Mutations in a nanobody designed against a Gallaecimonas STAS domain-containing protein

Target sequence: MERISLPQRLTVAQTPELWGSWKGFQKQELVVDVKDVHQVDVAGLQLLLKLKLANQLTWEAHSDALYQAASLAGVEAMLALPGQQEGQS

Starting nanobody, numbered sequentially: QVQLVESGGGVVQTGDSLMLSCTVSGHTISTNAAGWFRQTPRKQREFVAAIIGLYGAKVYGNSVKGRFTVSRDNAKNMVYLRMNSLKPEDTAVYFCAVSDTTEGPKIRPEEYDYWGQGTQVTVSS

Here is the predicted structure of the unmutated complex.
Amino acid sequence: MERISLPQRLTVAQTPELWGSWKGFQKQELVVDVKDVHQVDVAGLQLLLKLKLANQLTWEAHSDALYQAASLAGVEAMLALPGQQEGQS
Amino acid sequence: QVQLVESGGGVVQTGDSLMLSCTVSGHTISTNAAGWFRQTPRKQREFVAAIIGLYGAKVYGNSVKGRFTVSRDNAKNMVYLRMNSLKPEDTAVYFCAVSDTTEGPKIRPEEYDYWGQGTQVTVSS
Repeated sequence: MERISLPQRLTVAQTPELWGSWKGFQKQELVVDVKDVHQVDVAGLQLLLKLKLANQLTWEAHSDALYQAASLAGVEAMLALPGQQEGQS
Repeated sequence: QVQLVESGGGVVQTGDSLMLSCTVSGHTISTNAAGWFRQTPRKQREFVAAIIGLYGAKVYGNSVKGRFTVSRDNAKNMVYLRMNSLKPEDTAVYFCAVSDTTEGPKIRPEEYDYWGQGTQVTVSS
């Protein structure tokens, strides 16, 4: 079970390189550490969804930037991010 | 000619920390993949850690989860492995390696093009 530490930025600028590496992970159990993530856009969220679709992910640590971007894009439940998700309001 | 030189190995006690360094010449590590593997006499090389690409995503092997950290200094063209909470099971020859590409998960030795000679780490009980 490998562990991936995400880079600080997950934006359209990073996604081609990251996907080039991550597309080789198929049907794996992966731990994904999010502690360093400070900037995320929709391309970054789509990349993480693709990784989750192809593998079993366990998220580690917390990133406010990742949660906020996922919440705004409406994908926080699909990603199943850990942390400070509040109840329905 | 690409050359990788590991340093920082030695004999330490259980629970100690150690930092390995890898000096890379003849190749730029800031846009490629660099990693660490280890080998004991009767086993295949085991993946330890890698740092990949311009943006520096990191991958770690299962056996070193949370105890080891890979990093690099792009200005000095050096790769590091910080090893904390060392155990006798960590005793091995540690190799640094560099790949010409960022493609693939970079957890297998076949994905790397250049290798150092290795440095011995021995952890006493």

All structures and binding outcomes here are predictions from modeling, not measurements.

Round 1. Ala57→Asn alters a CDR2 residue that only grazes the target's Ser5, Pro7 and Leu18. Predicted binding is reduced relative to the starting design, which remains the reference. Asn57 packs against Leu18 and hydrogen-bonds to Ser21, but that bond may not repay the cost of drawing a polar amide out of water into partly nonpolar surroundings.

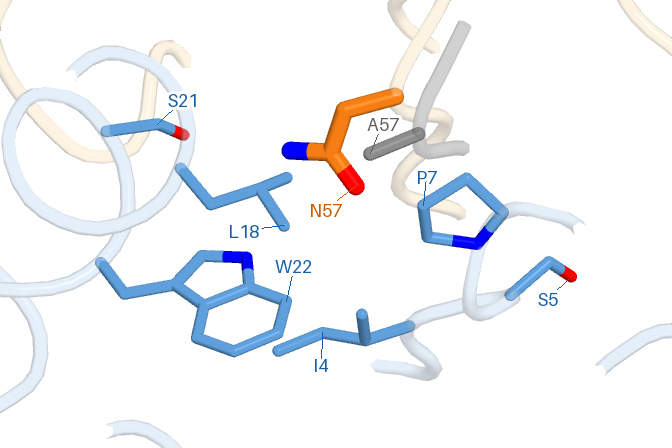
Ala57→Asn near target Pro7, Leu18 and Ser21, with the old side chain gray, the new one orange and target residues blue. Here and below, any dashes link polar atoms that lie close in one sampled model; the description keeps to bonds found in a majority of the models.

Round 2. Leu54→Ser replaces a CDR2 residue whose only contact is a backbone hydrogen bond to target Glu17. The mutation is predicted to be harmful and is dropped. Ser54 keeps that bond and adds another to Glu17 through its side chain, so the contacts do not explain the loss.

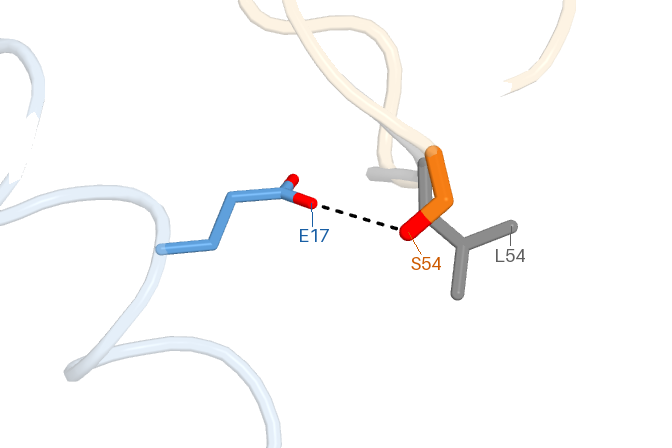
Leu54→Ser beside target Glu17.

Round 3. Ile107→Leu is made in CDR3, where the isoleucine rests on the target's Glu2 and Phe25. Predicted binding is reduced, and Ile107 stays. Leucine reaches the same two residues, but the nanobody's Val59 loses its packing on Glu2. Moving the side-chain branch probably disturbs the fit of these neighboring contacts.

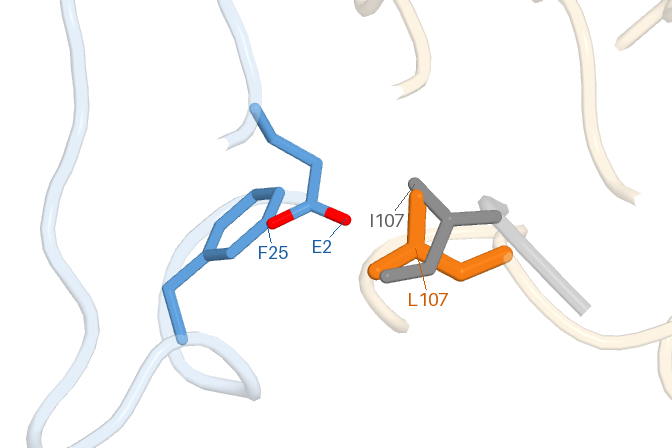
Ile107→Leu with target Glu2 and Phe25.

Round 4. Tyr55→Thr changes a CDR2 residue that lies against target Ala13, Gln14 and Glu17 and hydrogen-bonds to Glu17 through its backbone. Predicted binding is improved, and this design becomes the reference. Thr55 gives up Ala13, reaches Leu18 and adds a side-chain hydrogen bond to Glu17, while the nanobody's Thr102 also settles against Glu17. Threonine seems suited to this helix face, offering a hydroxyl to the carboxylate and a methyl group to the nonpolar surface nearby.

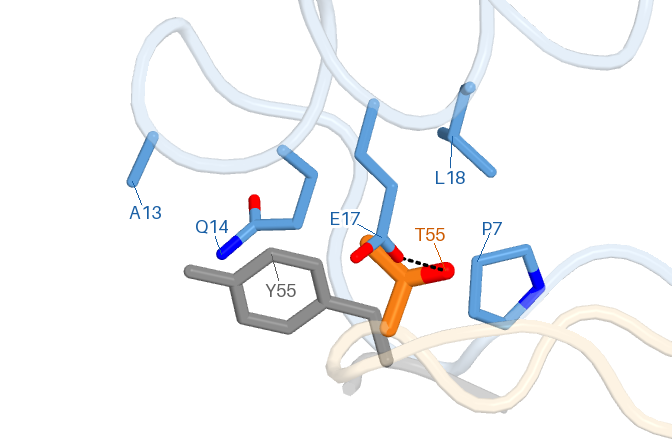
Tyr55→Thr among target Pro7, Ala13, Gln14, Glu17 and Leu18.

Round 5. Gly53→Arg adds a long, positive side chain to CDR2, where glycine is only just in contact with target Glu17. The mutation is predicted to be very harmful and is discarded. Arg53 forms no salt bridge and scarcely meets Glu17. Elsewhere in the nanobody, Leu54 gains packing on Glu17, but Thr102 loses it and Asn62 no longer rests on target Met1. These scattered changes suggest that the binder shifts to accommodate arginine.

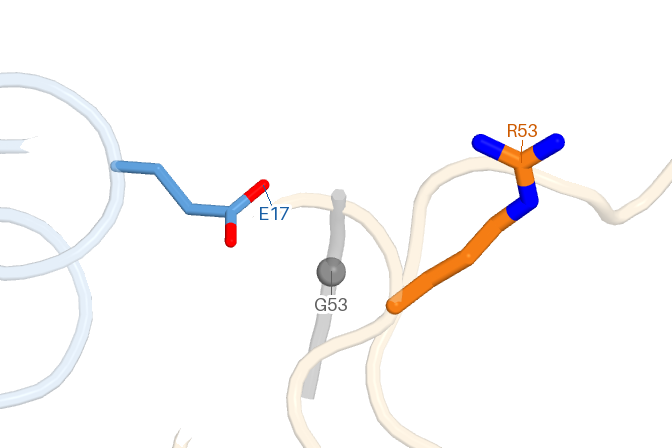
Gly53→Arg near target Glu17.

Round 6. Ala57→Phe puts an aromatic ring where alanine brushes the target's Ser5, Pro7 and Leu18. The mutation is predicted to be helpful, and the reference now carries both Thr55 and Phe57. The ring packs against Pro7, Leu18, Ser21 and Trp22, apparently filling a largely hydrophobic hollow that alanine leaves open. This seems to outweigh the loss of packing on Glu17 by the nanobody's Thr55 and Thr102.

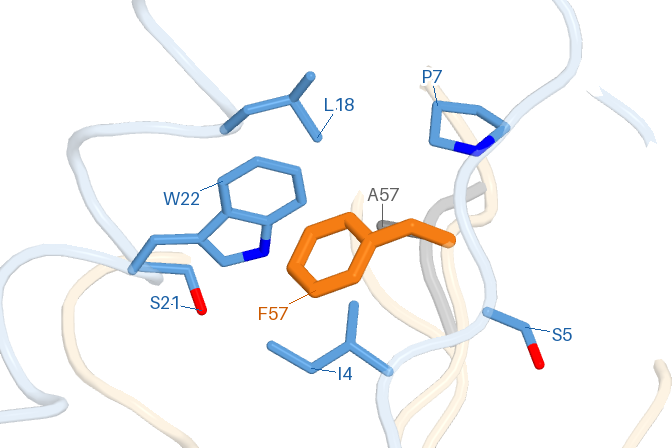
Ala57→Phe among target Pro7, Leu18, Ser21 and Trp22.

Round 7. Thr55→Tyr restores the starting residue, now alongside Phe57. The threonine it replaces touches target Pro7, Gln14 and Leu18 and makes two hydrogen bonds to Glu17. Predicted binding is greatly reduced, so Thr55 is retained. Tyrosine packs on Ala13, Gln14 and Glu17 and bonds to the Ala13 backbone, but loses Pro7, Leu18 and the side-chain bond to Glu17. It is probably too long to occupy the threonine's niche.

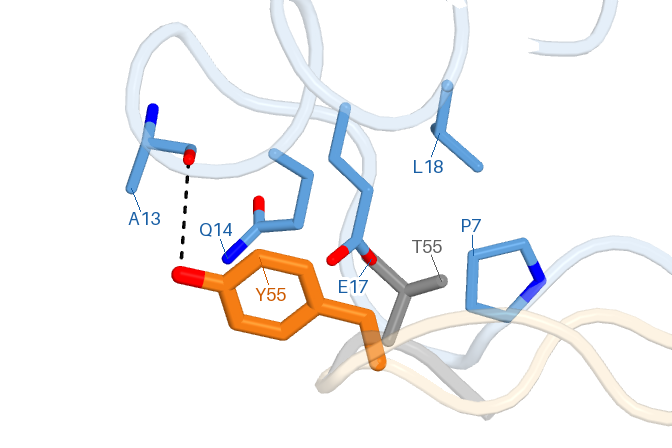
Thr55→Tyr with target Pro7, Ala13, Gln14, Glu17 and Leu18.

Round 8. Leu54→Ile exchanges isomers at a position that meets target Glu17 only through its backbone. Predicted binding is essentially unchanged, and the reference keeps leucine. Ile54 makes the same hydrogen bond, which presumably does not depend on where the side chain branches.

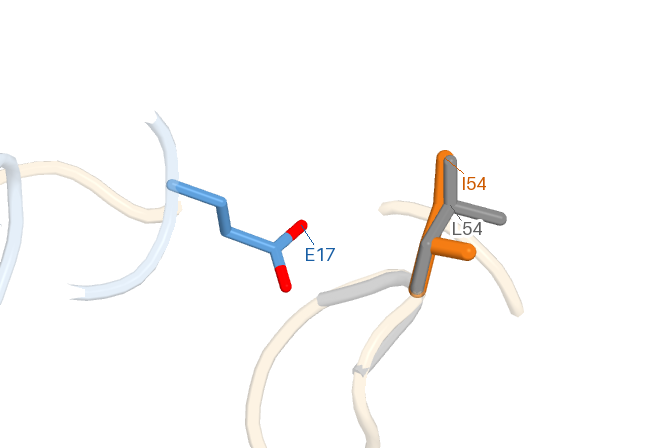
Leu54→Ile beside target Glu17.

Round 9. Leu54→Glu introduces a negative charge on the residue whose backbone bonds to target Glu17. The mutation is predicted to be harmless, but offers no gain and is not adopted. The backbone bond persists and no new contact appears, suggesting that the two carboxylates stay far enough apart to avoid much repulsion.

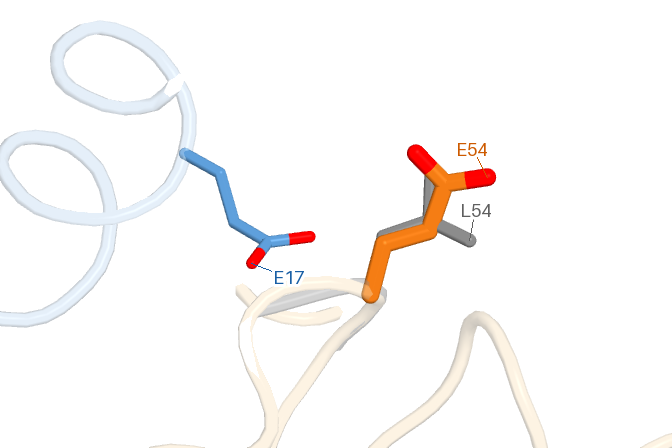
Leu54→Glu beside target Glu17.

Round 10. Phe57→Tyr adds a hydroxyl to the ring seated against the target's Pro7, Leu18, Ser21 and Trp22. Predicted binding is reduced, and Phe57 stays. Tyrosine keeps all four contacts, reaches Ile4 and hydrogen-bonds to Ser21. As with asparagine in round 1, a bond to Ser21 brings no net benefit, perhaps because burying a polar group here costs more than the bond returns.

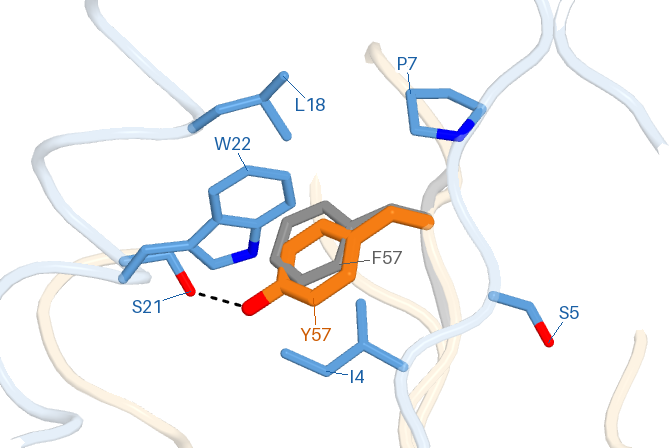
Phe57→Tyr among target Ile4, Pro7, Leu18, Ser21 and Trp22.

Round 11. Thr55→Ile alters the residue that packs on target Pro7, Gln14 and Leu18 and bonds twice to Glu17. The mutation is predicted to be strongly harmful and is rejected. Isoleucine preserves the packing and the backbone bond, but sets a nonpolar group against Glu17 in place of the side-chain hydrogen bond. Together with the tyrosine results, this points to a need for a hydroxyl close to the backbone.

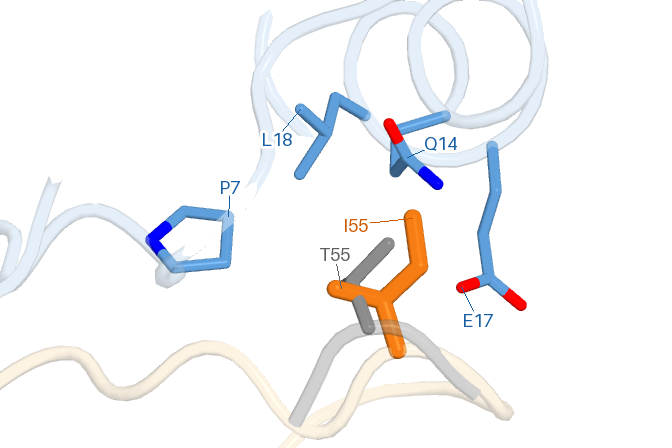
Thr55→Ile with target Pro7, Gln14, Glu17 and Leu18.

Round 12. Glu103→Val replaces a CDR3 residue that lies on target Gly20 and forms a salt bridge with Lys23. Predicted binding is about the same, and the reference stands. Val103 makes only glancing contact with either residue. The salt bridge therefore seems to contribute little, as is common for charge pairs exposed to water.

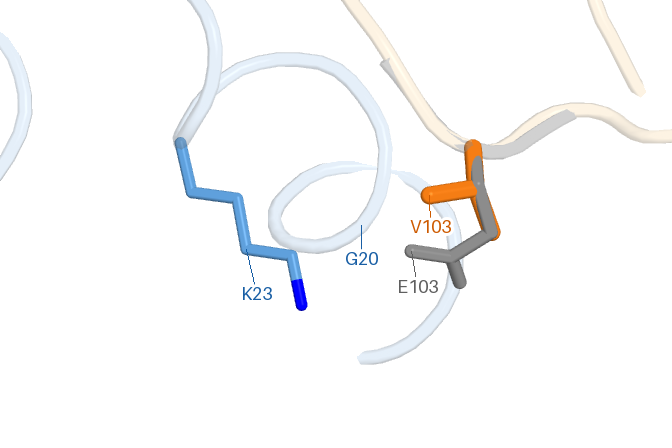
Glu103→Val near target Gly20 and Lys23.

Round 13. Gly53→Arg is tried with Phe57 present, again replacing a glycine that grazes target Glu17. Predicted binding is sharply reduced, and glycine is kept. This time arginine packs against Glu17 and forms a salt bridge with it. The nanobody's Ile52 and Thr55 also gain packing on Glu17, and Phe57 on Ile4, while Ile107 loses target Phe25. Since arginine fares badly with or without the salt bridge, the loop may need glycine's small size or backbone freedom.

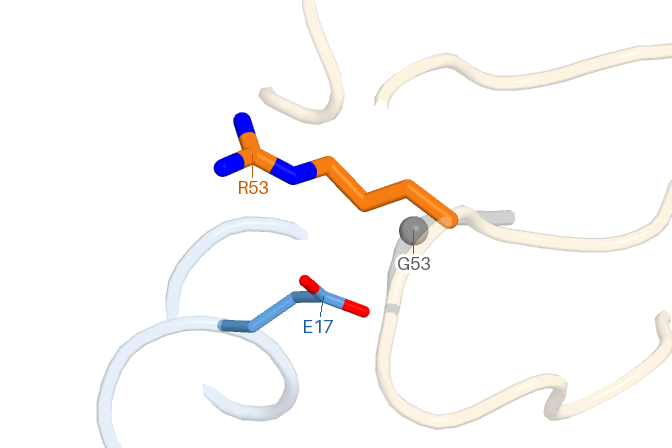
Gly53→Arg with target Glu17.

Round 14. Pro105→Ser changes the CDR3 residue resting on the target's Gly24 and Phe25. The mutation is predicted to be harmless, with no clear advantage, so proline remains. Serine keeps both contacts and gains a backbone-to-backbone hydrogen bond with Ser21, and the nanobody's Val59 now reaches Phe25. These gains may simply offset the loss of proline's rigidity.

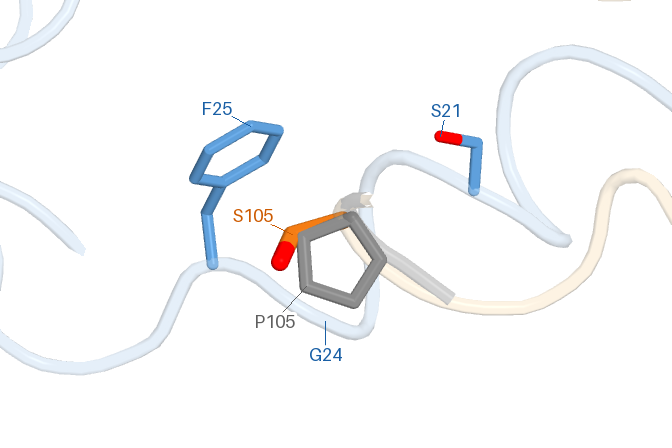
Pro105→Ser with target Ser21, Gly24 and Phe25.

Round 15. Glu103→Asp shortens the acidic side chain that touches target Gly20 and pairs with Lys23. Predicted binding is effectively unchanged, as is the reference. Asp103 loses the salt bridge and merely skims Gly20 and Ser21, supporting the inference from valine that this charge pair is dispensable.

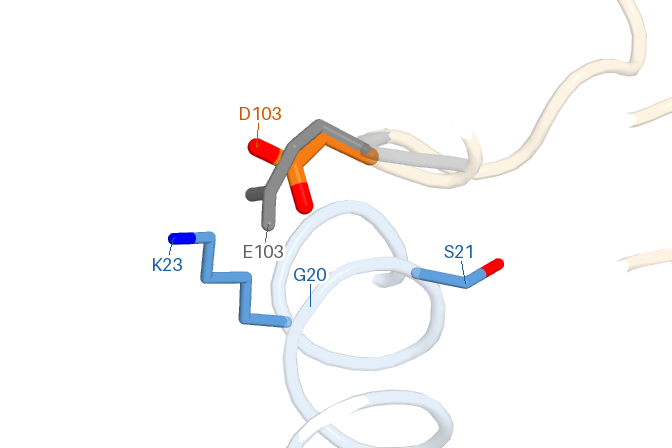
Glu103→Asp near target Gly20, Ser21 and Lys23.

Round 16. Thr102→Lys places a positive charge in CDR3, where threonine lightly touches the target's Glu17, Gly20 and Ser21. The mutation is predicted to be harmful and is not carried forward. Lys102 packs on Glu17, as the nanobody's Thr55 now does too, but forms no salt bridge. Confining a long, flexible side chain without pairing its charge may cost more than the packing provides.

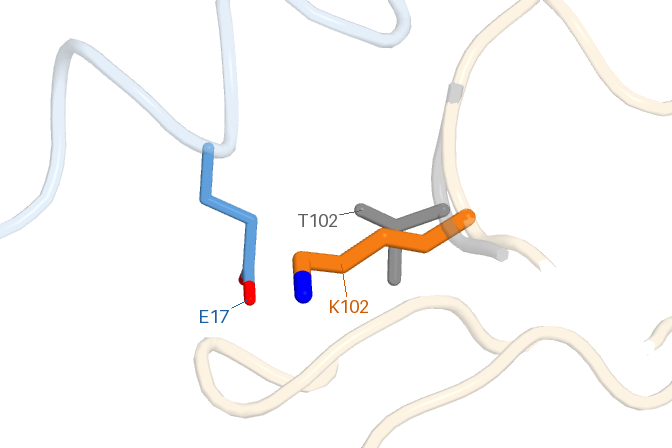
Thr102→Lys beside target Glu17.

Round 17. Leu54→Asp puts a short acid at the position anchored to target Glu17 by its backbone. Predicted binding is unchanged or nearly so, and Leu54 is retained. The backbone bond again survives. With isoleucine and glutamate also tolerated, side-chain identity appears to matter little here, although the loss with serine in the starting design remains unexplained.

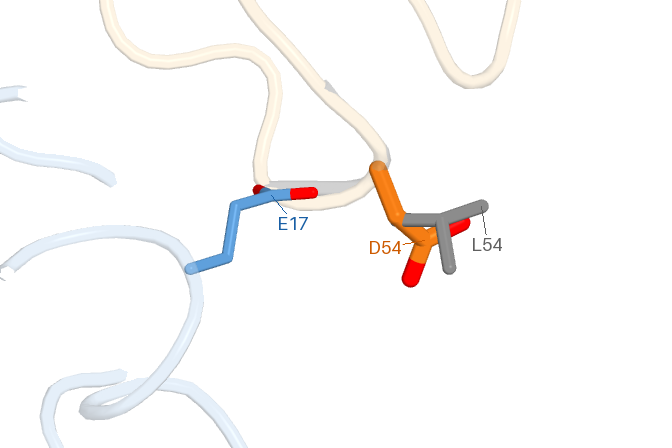
Leu54→Asp beside target Glu17.

Round 18. Thr102→Gln substitutes a neutral amide for the threonine in marginal contact with target Glu17, Gly20 and Ser21. Predicted binding is reduced, and the reference keeps Thr102. Glutamine only brushes Glu17 and Ser21, so the contacts offer little explanation. Because lysine also does worse, a compact, branched residue may better support the CDR3 loop.

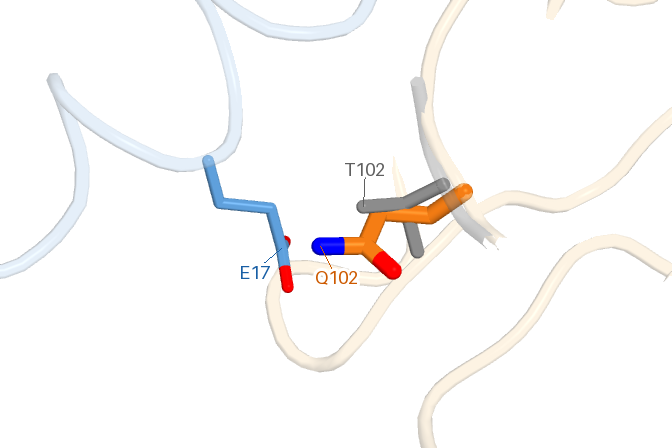
Thr102→Gln near target Glu17.

The best design overall is the reference from round 6, carrying Tyr55→Thr and Ala57→Phe. It has a confidently modeled interface and is predicted to bind far better than the starting nanobody.

Final sequence: QVQLVESGGGVVQTGDSLMLSCTVSGHTISTNAAGWFRQTPRKQREFVAAIIGLTGFKVYGNSVKGRFTVSRDNAKNMVYLRMNSLKPEDTAVYFCAVSDTTEGPKIRPEEYDYWGQGTQVTVSS

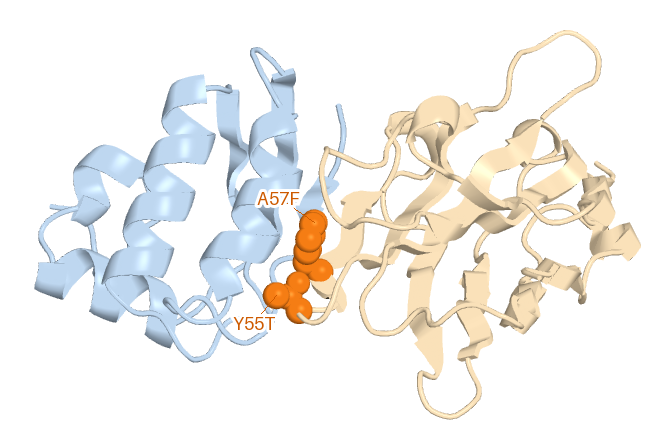
The final complex, with the target pale blue, the nanobody pale orange and the side chains that differ from the start as orange spheres.

Against this target, the predictions favor a small hydroxyl-bearing residue at nanobody position 55, bonding to Glu17 while packing on Pro7, Gln14 and Leu18, and a nonpolar aromatic ring at 57, against Pro7, Leu18, Ser21 and Trp22. They also favor keeping Gly53, a compact Thr102, and Ile107 against target Glu2 and Phe25. Backbone hydrogen bonds complete the modeled interface, joining nanobody Leu54 and Thr55 to Glu17, Lys58 and Tyr60 to the target strand at Ser5 and Arg3, and Gly104 to Gly20 and Ser21.

Positions 103 and 105 tolerate the replacements tried, as does 54 apart from serine. The predictions disfavor arginine at 53, tyrosine or isoleucine at 55, polar groups at 57, long side chains at 102 and leucine at 107. An added hydrogen bond or salt bridge does not by itself improve predicted binding, and the gains come where a side chain appears to match both the shape and the polarity of its site.